Client: The target is a DotI/IcmL family type IV secretion protein from Enterobacteriaceae, possibly just one domain of it: TFGSMTLSEAFNLDFVHYRKQITTLAPRFSEAGFAGYVNALQASNILDTIKKEKFNLTTTIGAGTLVNQGQMENGIWFWKFQYPVRMRLVGQTSTRPEQAFIFEITVRRVDPRIKPGGMEISQMVSRNAASGT

The starting design is an 89-residue minibinder: GIEEVERQLREARALDAELPPGKDPEYVRRARAILREGERLYRKYRGNREAMRVLDYALSYLYLVFHDQDEEEGLRRAEELLEKVRAEL

The two are predicted to dock like this:
């Protein structure tokens, strides 16, 4: 689906193409959603590691759970999902330990004349899976 | 939130201190201006949740500029977001 496909593309980055990968993804997000994505990359120093050490970010997205849905005050439909996410940085000669996260994303409708596909991620927040229960 | 802004300012200062030579001087100047203005707005409006949220968005674009994303677009979006903080408060 849109949410899991976007998460997979967002967190499977290679050291040769990551600039274009991120630029291609930016329209999938609102400003708030994109800030959440950048914050997730910052939390593990992912871009610096990819750029300076030639690591690839590899990620597995588990089955999502719909945890809320409804209409915003302006009538726009939204859906909120939680996804288990497992990330690993893989280098040319080494692999870092896998980390597990829970990502909560909000997907909302957008006029398809403005954004093809008619959807965007309007919020992305993550936490370590071990800290959540 | 204010904690993300504080972290982003720390990160931006660190990235600025280690900028490689060869980057376009005009973009470096604009990025540094955004960082200075971000620090000023943070100090002025740190108790205002909406201001901190918008500043977080601006600093997220600044972060990507320091990592060689589309520098013109990232700088423009960051500048627009900083202007929103100034204009709306």
């Amino acid at each position: 689906t849109f949410g899991s496909m976007t998460l997979s593309e967002a967190f499977n980055l290679d050291f040769v193409h990551y600039r274009k990968q991120i630029t291609t993804l930016a329209p999938r997000f609102s400003e708030a959603g994109f800030a959440g994505y950048v914050n997730a990359l910052q939390a593990s120093n992912i871009l610096d590691t990819i750029k300076k050490e030639k690591f690839n970010l590899t990620t597995t997205i588990g089955a999502g759970t719909l945890v809320n849905q409804g209409q915003m005050e302006n009538g726009i439909w939204f859906w909120k999902f939680q996804y288990p996410v497992r990330m690993r940085l893989v280098g040319q000669t080494s692999t870092r330990p896998e980390q597990a996260f829970i990502f909560e994303i909000t997907v909302r409708r957008v006029d398809p004349r403005i954004k093809p596909g008619g959807m965007e991620i309007s919020q992305m927040v993550s936490r370590n899976a071990a800290s959540g229960t | 939130g204010i904690e993300e802004v504080e972290r982003q300012l720390r990160e931006a200062r660190a990235l600025d201190a280690e900028l490689p030579p060869g980057k376009d001087p005009e973009y470096v100047r604009r990025a540094r201006a955004i960082l200075r203005e971000g620090e000023r707005l943070y100090r002025k409006y740190r108790g205002n949740r909406e201001a901190m949220r918008v500043l977080d968005y601006a600093l997220s674009y600044l972060y990507l500029v320091f990592h060689d994303q589309d520098e013109e677009e990232g700088l423009r979006r960051a500048e627009e977001l900083l202007e929103k903080v100034r204009a709306e408060l």

Where do they meet?

Consultant: On a helical face of the target, where nonpolar I22, F34, A35, V38 and L47 lie among charged and polar residues such as R19, K20, T23, Q42, D48 and K51. The binder mainly uses helix 3, with Y57, S60, Y61, Y63, L64 and H67 along that surface and D68 in a salt bridge to target R19. Every structure and binding outcome here comes from computation, not measurement.

Client: Each trial modifies the incumbent, the best design so far. What does F66N in helix 3 do?

Consultant: It underperforms in silico. Binder F66 only grazes target K51, yet with asparagine the complex cannot be placed reliably. So faint a contact explains little; the ring may instead support the binder's own fold.

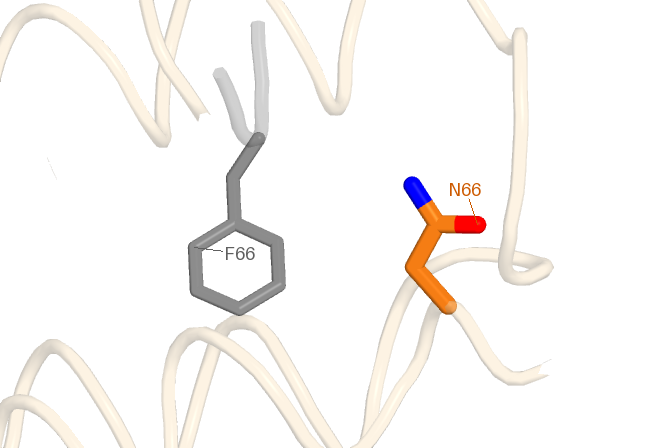
F66N overlaid on the earlier pose, with no target residue close enough to draw; close-ups show old side chains in gray, new ones in orange and target residues in blue. Here and below, any dashes link polar atoms that lie close in one sampled model; the description keeps to bonds found in a majority of the models.

Client: And R7A, in helix 1?

Consultant: That is computed to be unfavorable. Binder R7 hydrogen-bonds to target Q42, which alanine's methyl group cannot do, and no dependable binding mode emerges. The bond may help steady the starting arrangement.

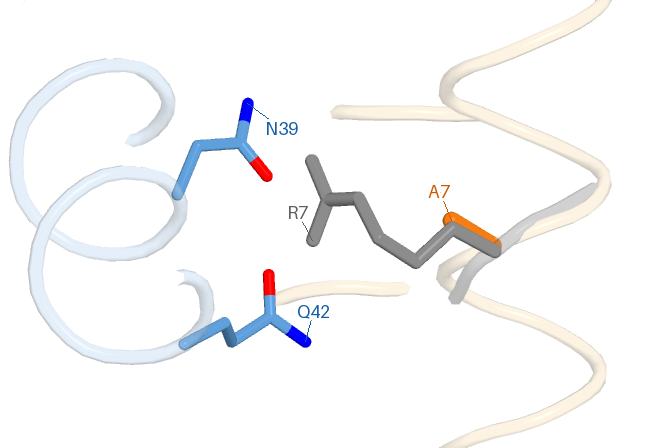
R7A overlaid on the earlier pose, with target N39 and Q42.

Client: What about Y57F with Q69T, both in helix 3?

Consultant: The pair is inferior by the score. Binder Y57 rests against target A32 and A35, while Q69 has no consistent partner. The variant's placement is uncertain, and this trial alone cannot say which mutation is responsible.

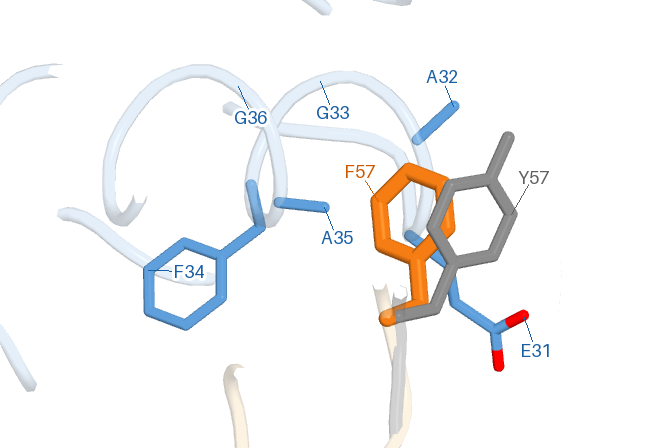
Y57F overlaid on the earlier pose, with target E31, A32, F34 and A35.

Client: How does Y57W fare alongside L64E?

Consultant: It comes out about level by the score, so the incumbent stays. The binder docks differently, however. Position 57 leaves target A32 and A35 for F15, G91 and Q92. Position 64 leaves target F34 and V38, lying against F15 and K54 and forming a salt bridge with R19. Similar scores can describe quite different interfaces.

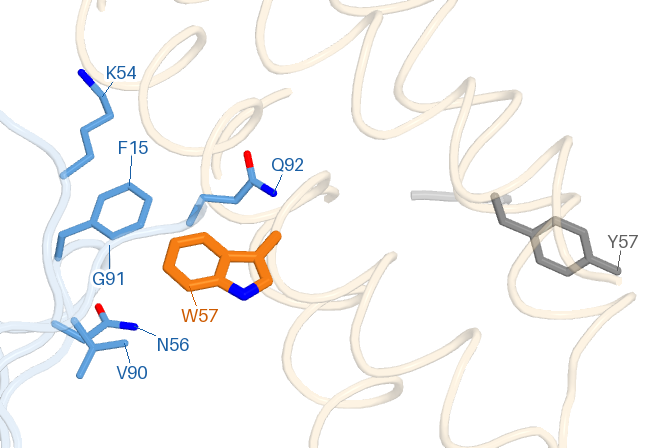
Y57W with the old binder overlaid on the new pose, near target F15, G91 and Q92.

Client: And Y57F alone?

Consultant: It is predicted to bind worse. Removing just the hydroxyl turns the contact with target A32 and A35 into an unresolved placement, so the earlier drop does not require Q69T. The hydroxyl has no identified hydrogen bond to the target, leaving the cause unclear.

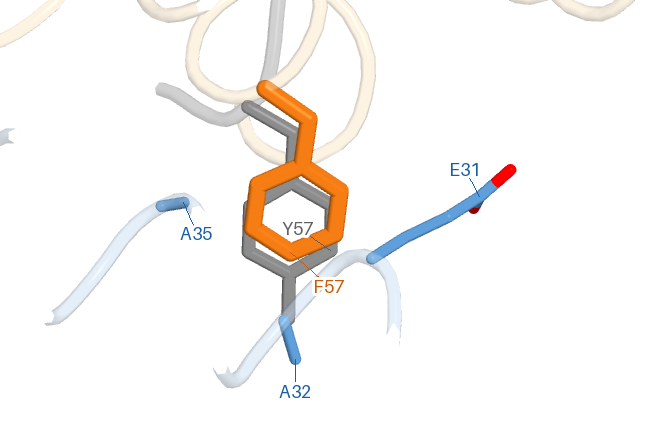
Y57F beside target E31, A32 and A35.

Client: What happens with Y63R and L64I, neighbors in helix 3?

Consultant: Together they underperform in silico. In the incumbent, binder Y63 lies against target V38 and Q42, and L64 against F34 and V38. The variant has no trustworthy docking. A charge beside that nonpolar patch could be costly, but the two mutations are confounded here.

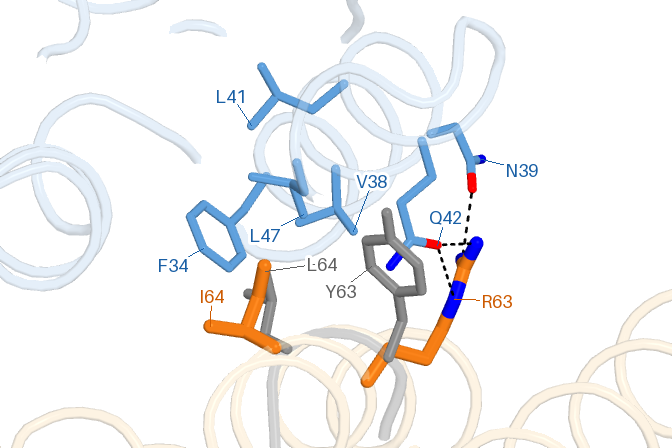
Y63R and L64I with target F34, V38, Q42 and L47.

Client: Next, Q8T in helix 1 with L64W?

Consultant: The combination is computed to be unfavorable, with no reliable bound structure. Binder Q8 only brushes target N39 and Q42, whereas L64 sits against F34 and V38. Tryptophan may be too bulky there, though Q8T could also contribute.

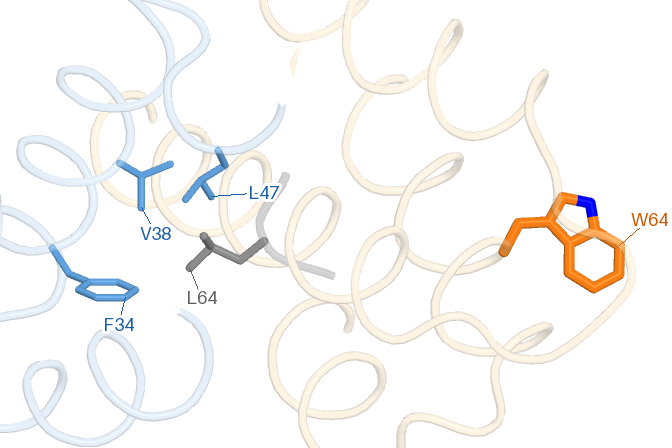
L64W overlaid on the earlier pose, with target F34, V38 and L47.

Client: What does H67Y do, further along helix 3?

Consultant: It is inferior by the score. Binder H67 nestles against target L47 and D48, and with tyrosine the docking becomes uncertain. Histidine's compact, polar ring plausibly suits this boundary between nonpolar and charged surface better than a longer phenol.

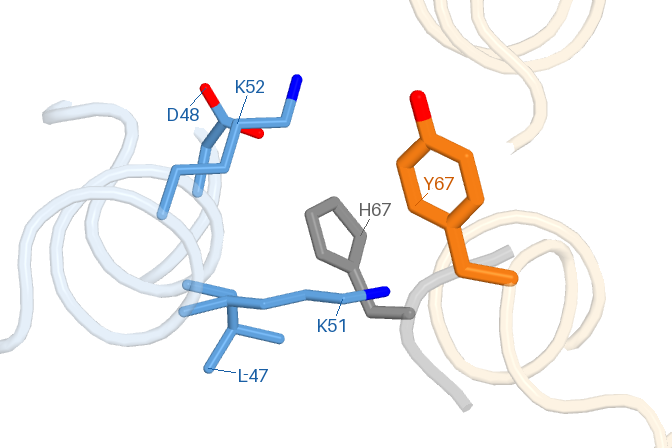
H67Y overlaid on the earlier pose, with target L47, D48, K51 and K52.

Client: And R7Y combined with F66E?

Consultant: That variant is predicted to bind worse. It replaces the arginine bonded to target Q42 and the ring that skims K51. Glutamate might seem a natural partner for that lysine, but no credible complex appears. Both positions also suffer when mutated singly, so either could be responsible.

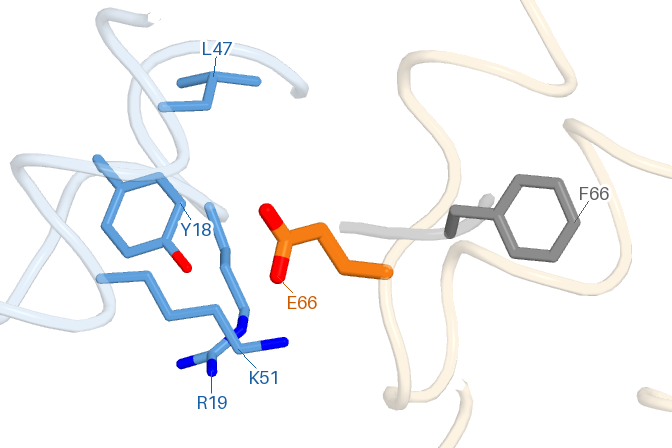
F66E overlaid on the earlier pose, with target Y18, R19, L47 and K51.

Client: What about L64I by itself?

Consultant: It outperforms in silico by a wide margin and becomes the incumbent. Isoleucine keeps leucine's contacts with target F34 and V38 and adds R19 and I22. The binder repositions, bringing in helix 1: L9 meets target E31, R13 forms a salt bridge with it, and D16 makes a backbone hydrogen bond with target R19. Branching closer to the backbone probably fits this nonpolar patch better. This also implicates Y63R in the earlier pair's decline.

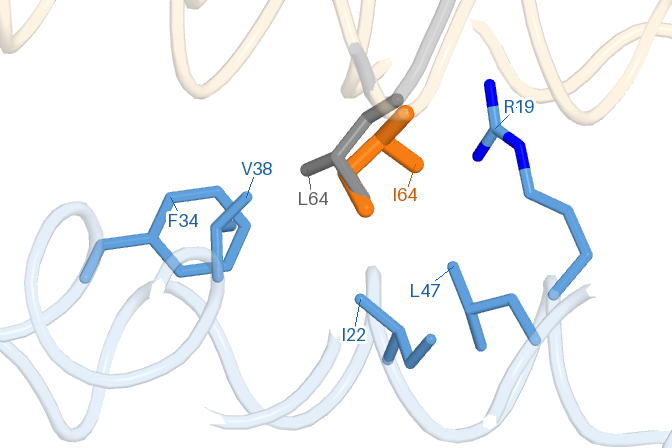
L64I among target R19, I22, F34, V38 and L47.

Client: How about D16E in helix 1 with A78V in helix 4?

Consultant: The pair is superior by the score, and both carry forward. Binder D16 already has a salt bridge and a backbone hydrogen bond with target R19. Glutamate, one carbon longer, keeps both, lies against R19 and T23, and adds a salt bridge to K20 and a hydrogen bond to T23. Binder L19 gains a backbone bond to target R19, while L9 and R13 let go of E31. Position 78 has no persistent target contact either way, so glutamate's reach is the likelier cause, though it is not isolated.

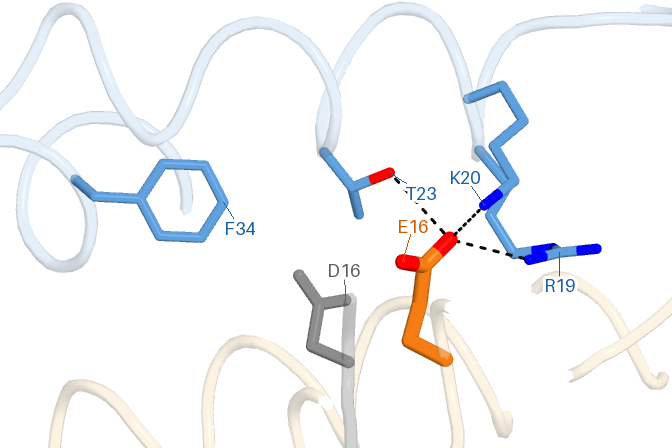
D16E with target R19, K20, T23 and F34.

Client: What does E79Y do in helix 4?

Consultant: It is computed to be strongly unfavorable. Binder E79 just skirts target Q42, and tyrosine finds no lasting partner. The binder moves: R7 and Q8 gain hydrogen bonds to target Q42, but E16 loses its hold on R19. That trade may be the cost, though the local contacts do not explain the movement.

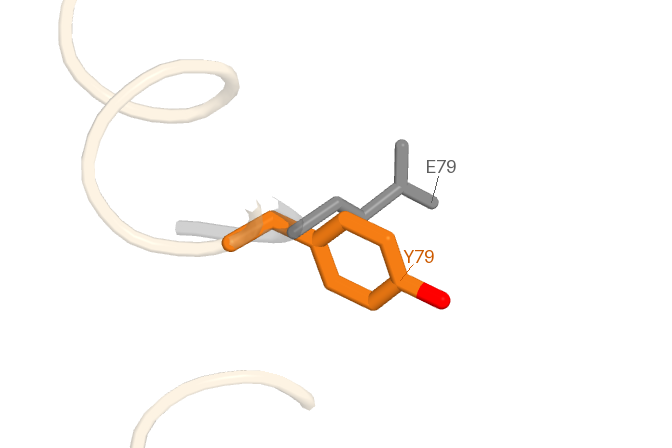
E79Y with the old binder overlaid on the new pose, and no target residue close enough to draw.

Client: And S60N, in helix 3?

Consultant: It is essentially neutral in silico, and the incumbent keeps serine. Binder S60 touches target V38; asparagine reaches A35 too. Elsewhere, binder R13 regains its salt bridge to target E31 while E16 loses the one to K20, so gains and losses may cancel.

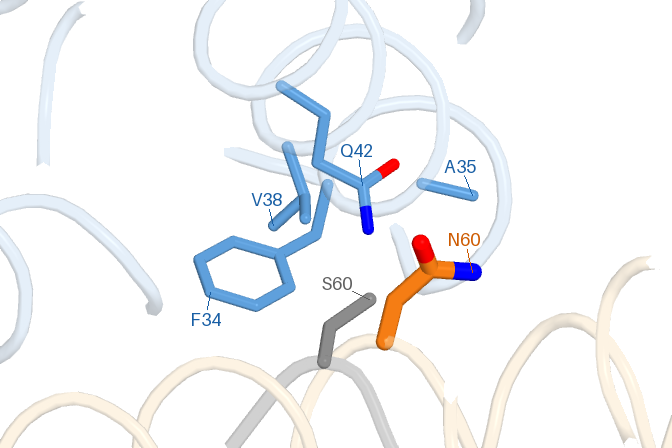
S60N beside target F34, A35, V38 and Q42.

Client: What of H67G with E71D, in the following loop?

Consultant: They are predicted to bind worse. In the incumbent, binder H67 hydrogen-bonds to target Y18 and D48 and leans on L47 and K51. Glycine has only a backbone bond to K51, and as the binder slides, E16 loses target R19. Neither acid at 71 contacts the target consistently. I suspect the missing ring, or glycine loosening the helix, without excluding E71D.

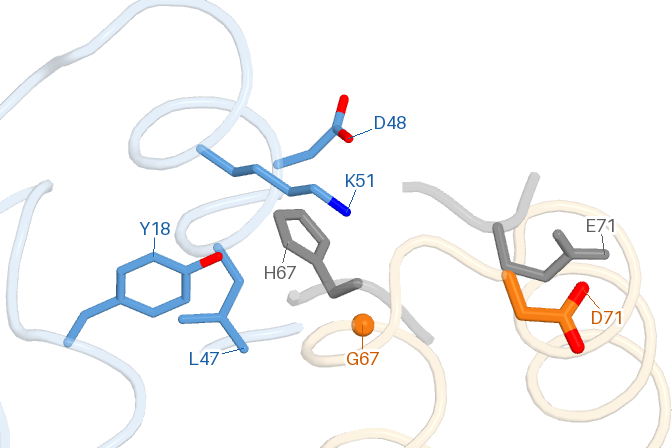
H67G and E71D with target Y18, L47, D48 and K51.

Client: Then E16W, with L19E in the loop after helix 1?

Consultant: This pair is far inferior by the score. Tryptophan lies against target T23 and A26, giving up glutamate's salt bridges to R19 and K20. Binder position 19 trades its backbone bond and packing with target R19 for a hydrogen bond and packing with T23. Both mutations withdraw from that arginine, a plausible shared cause.

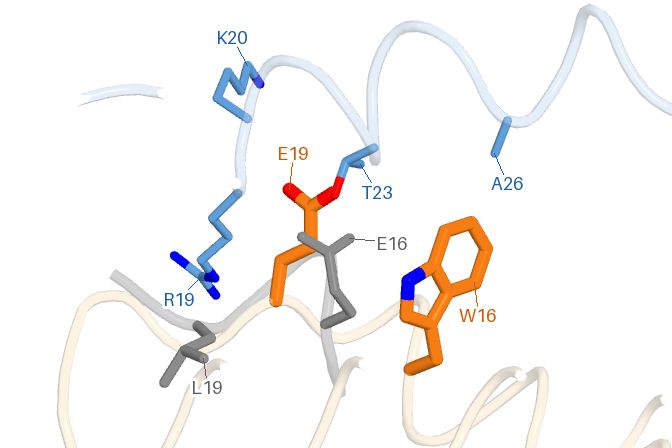
E16W and L19E with target R19, K20, T23 and A26.

Client: And E16Y alone?

Consultant: It underperforms heavily in silico. Tyrosine also settles against target T23 and A26, without glutamate's salt bridges, and binder L19 loses target R19 despite being unchanged. One mutation at 16 is enough, which suggests a neutral ring cannot replace the acid beside two positive charges.

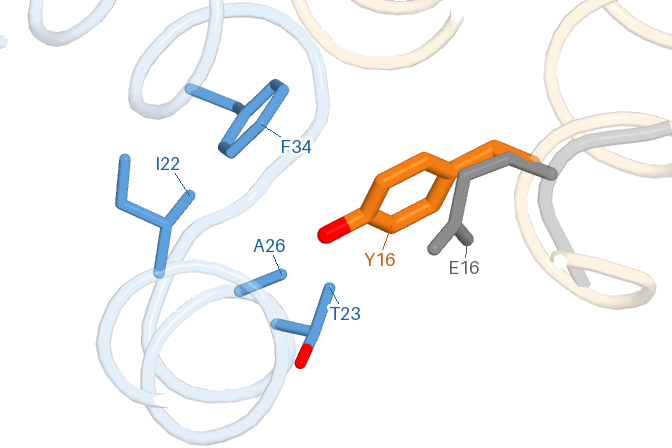
E16Y with the old binder overlaid on the new pose, near target I22, T23, A26 and F34.

Client: What about Y63E together with D68Y?

Consultant: They are computed to be highly unfavorable, and no convincing complex forms. Binder Y63 covers target V38 and Q42, while D68 has a salt bridge to R19 and a backbone bond to K51. The variant puts charge by nonpolar surface and removes an arginine's acidic partner; either could hurt.

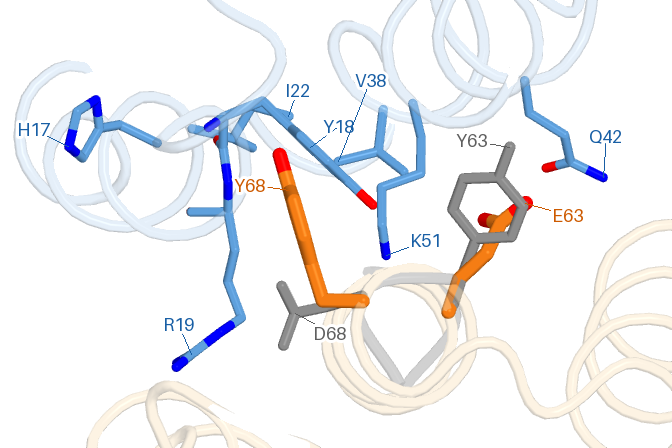
Y63E and D68Y overlaid on the earlier pose, with target R19, V38, Q42 and K51.

Client: How does L9A in helix 1 fare with Y63F?

Consultant: The pair is predicted to bind better and becomes the incumbent. Binder L9 makes only glancing contact with target E31, and alanine makes no regular contact. Phenylalanine at 63 keeps target V38 and Q42 and adds L47. A ring without the hydroxyl may sit more comfortably against that leucine, though L9A could share the credit.

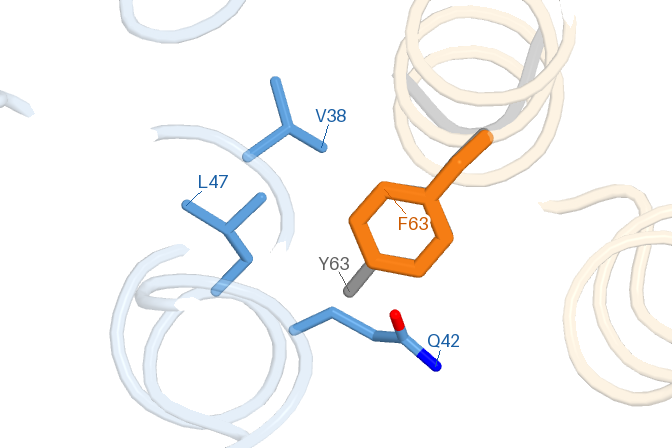
Y63F with target V38, Q42 and L47.

Client: And E16L?

Consultant: It is markedly inferior by the score. Leucine touches target T23 and F34 but cannot make glutamate's salt bridges to R19 and K20. The binder shifts, and its L19 and P20 lose their backbone bonds to target R19. As with the aromatics, nonpolar contact seems a poor substitute for charge pairing.

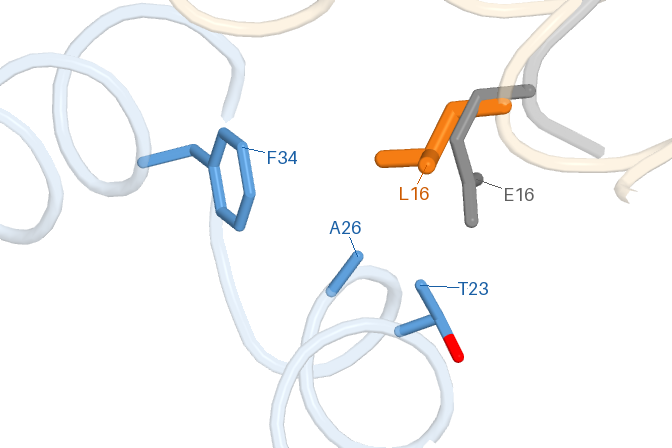
E16L with the old binder overlaid on the new pose, near target T23, A26 and F34.

Client: Which design is best overall?

Consultant: The one carrying L9A, D16E, Y63F, L64I and A78V. It is predicted to bind far better than the start, with a confidently modelled interface: GIEEVERQAREARALEAELPPGKDPEYVRRARAILREGERLYRKYRGNREAMRVLDYALSYLFIVFHDQDEEEGLRRVEELLEKVRAEL

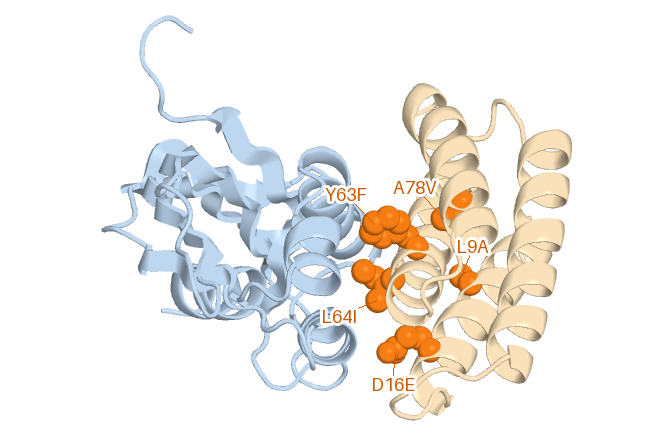
The final complex, with the target pale blue, the binder pale orange and side chains that differ from the start as orange spheres.

Client: So what does this target want from a binder?

Consultant: The predictions favor a nonpolar center with polar anchors around it. In the center, binder I64 supplies a branched side chain against target R19, I22 and V38, and F63 an uncharged ring against V38, Q42 and L47. Binder Y57 and Y61 cover target F34, while position 60 tolerates serine or asparagine.

Around that, the predictions favor acids facing the target's positive charges: binder E16 with R19 and K20, D68 with R19, and D70 with K51. The binder's L19 and P20 add backbone bonds to target R19. Binder H67 provides a compact polar ring between target Y18 and D48, and R86 hydrogen-bonds to N39 and Q42, though it is never varied.

The computed results argue most clearly against nonpolar or aromatic residues at binder position 16. They also disfavor Y57F, H67Y and R7A and, less directly, charge at 63, tryptophan at 64 and glycine at 67. Even binder F66 and E79, with hardly any target contact, are not safe to change freely.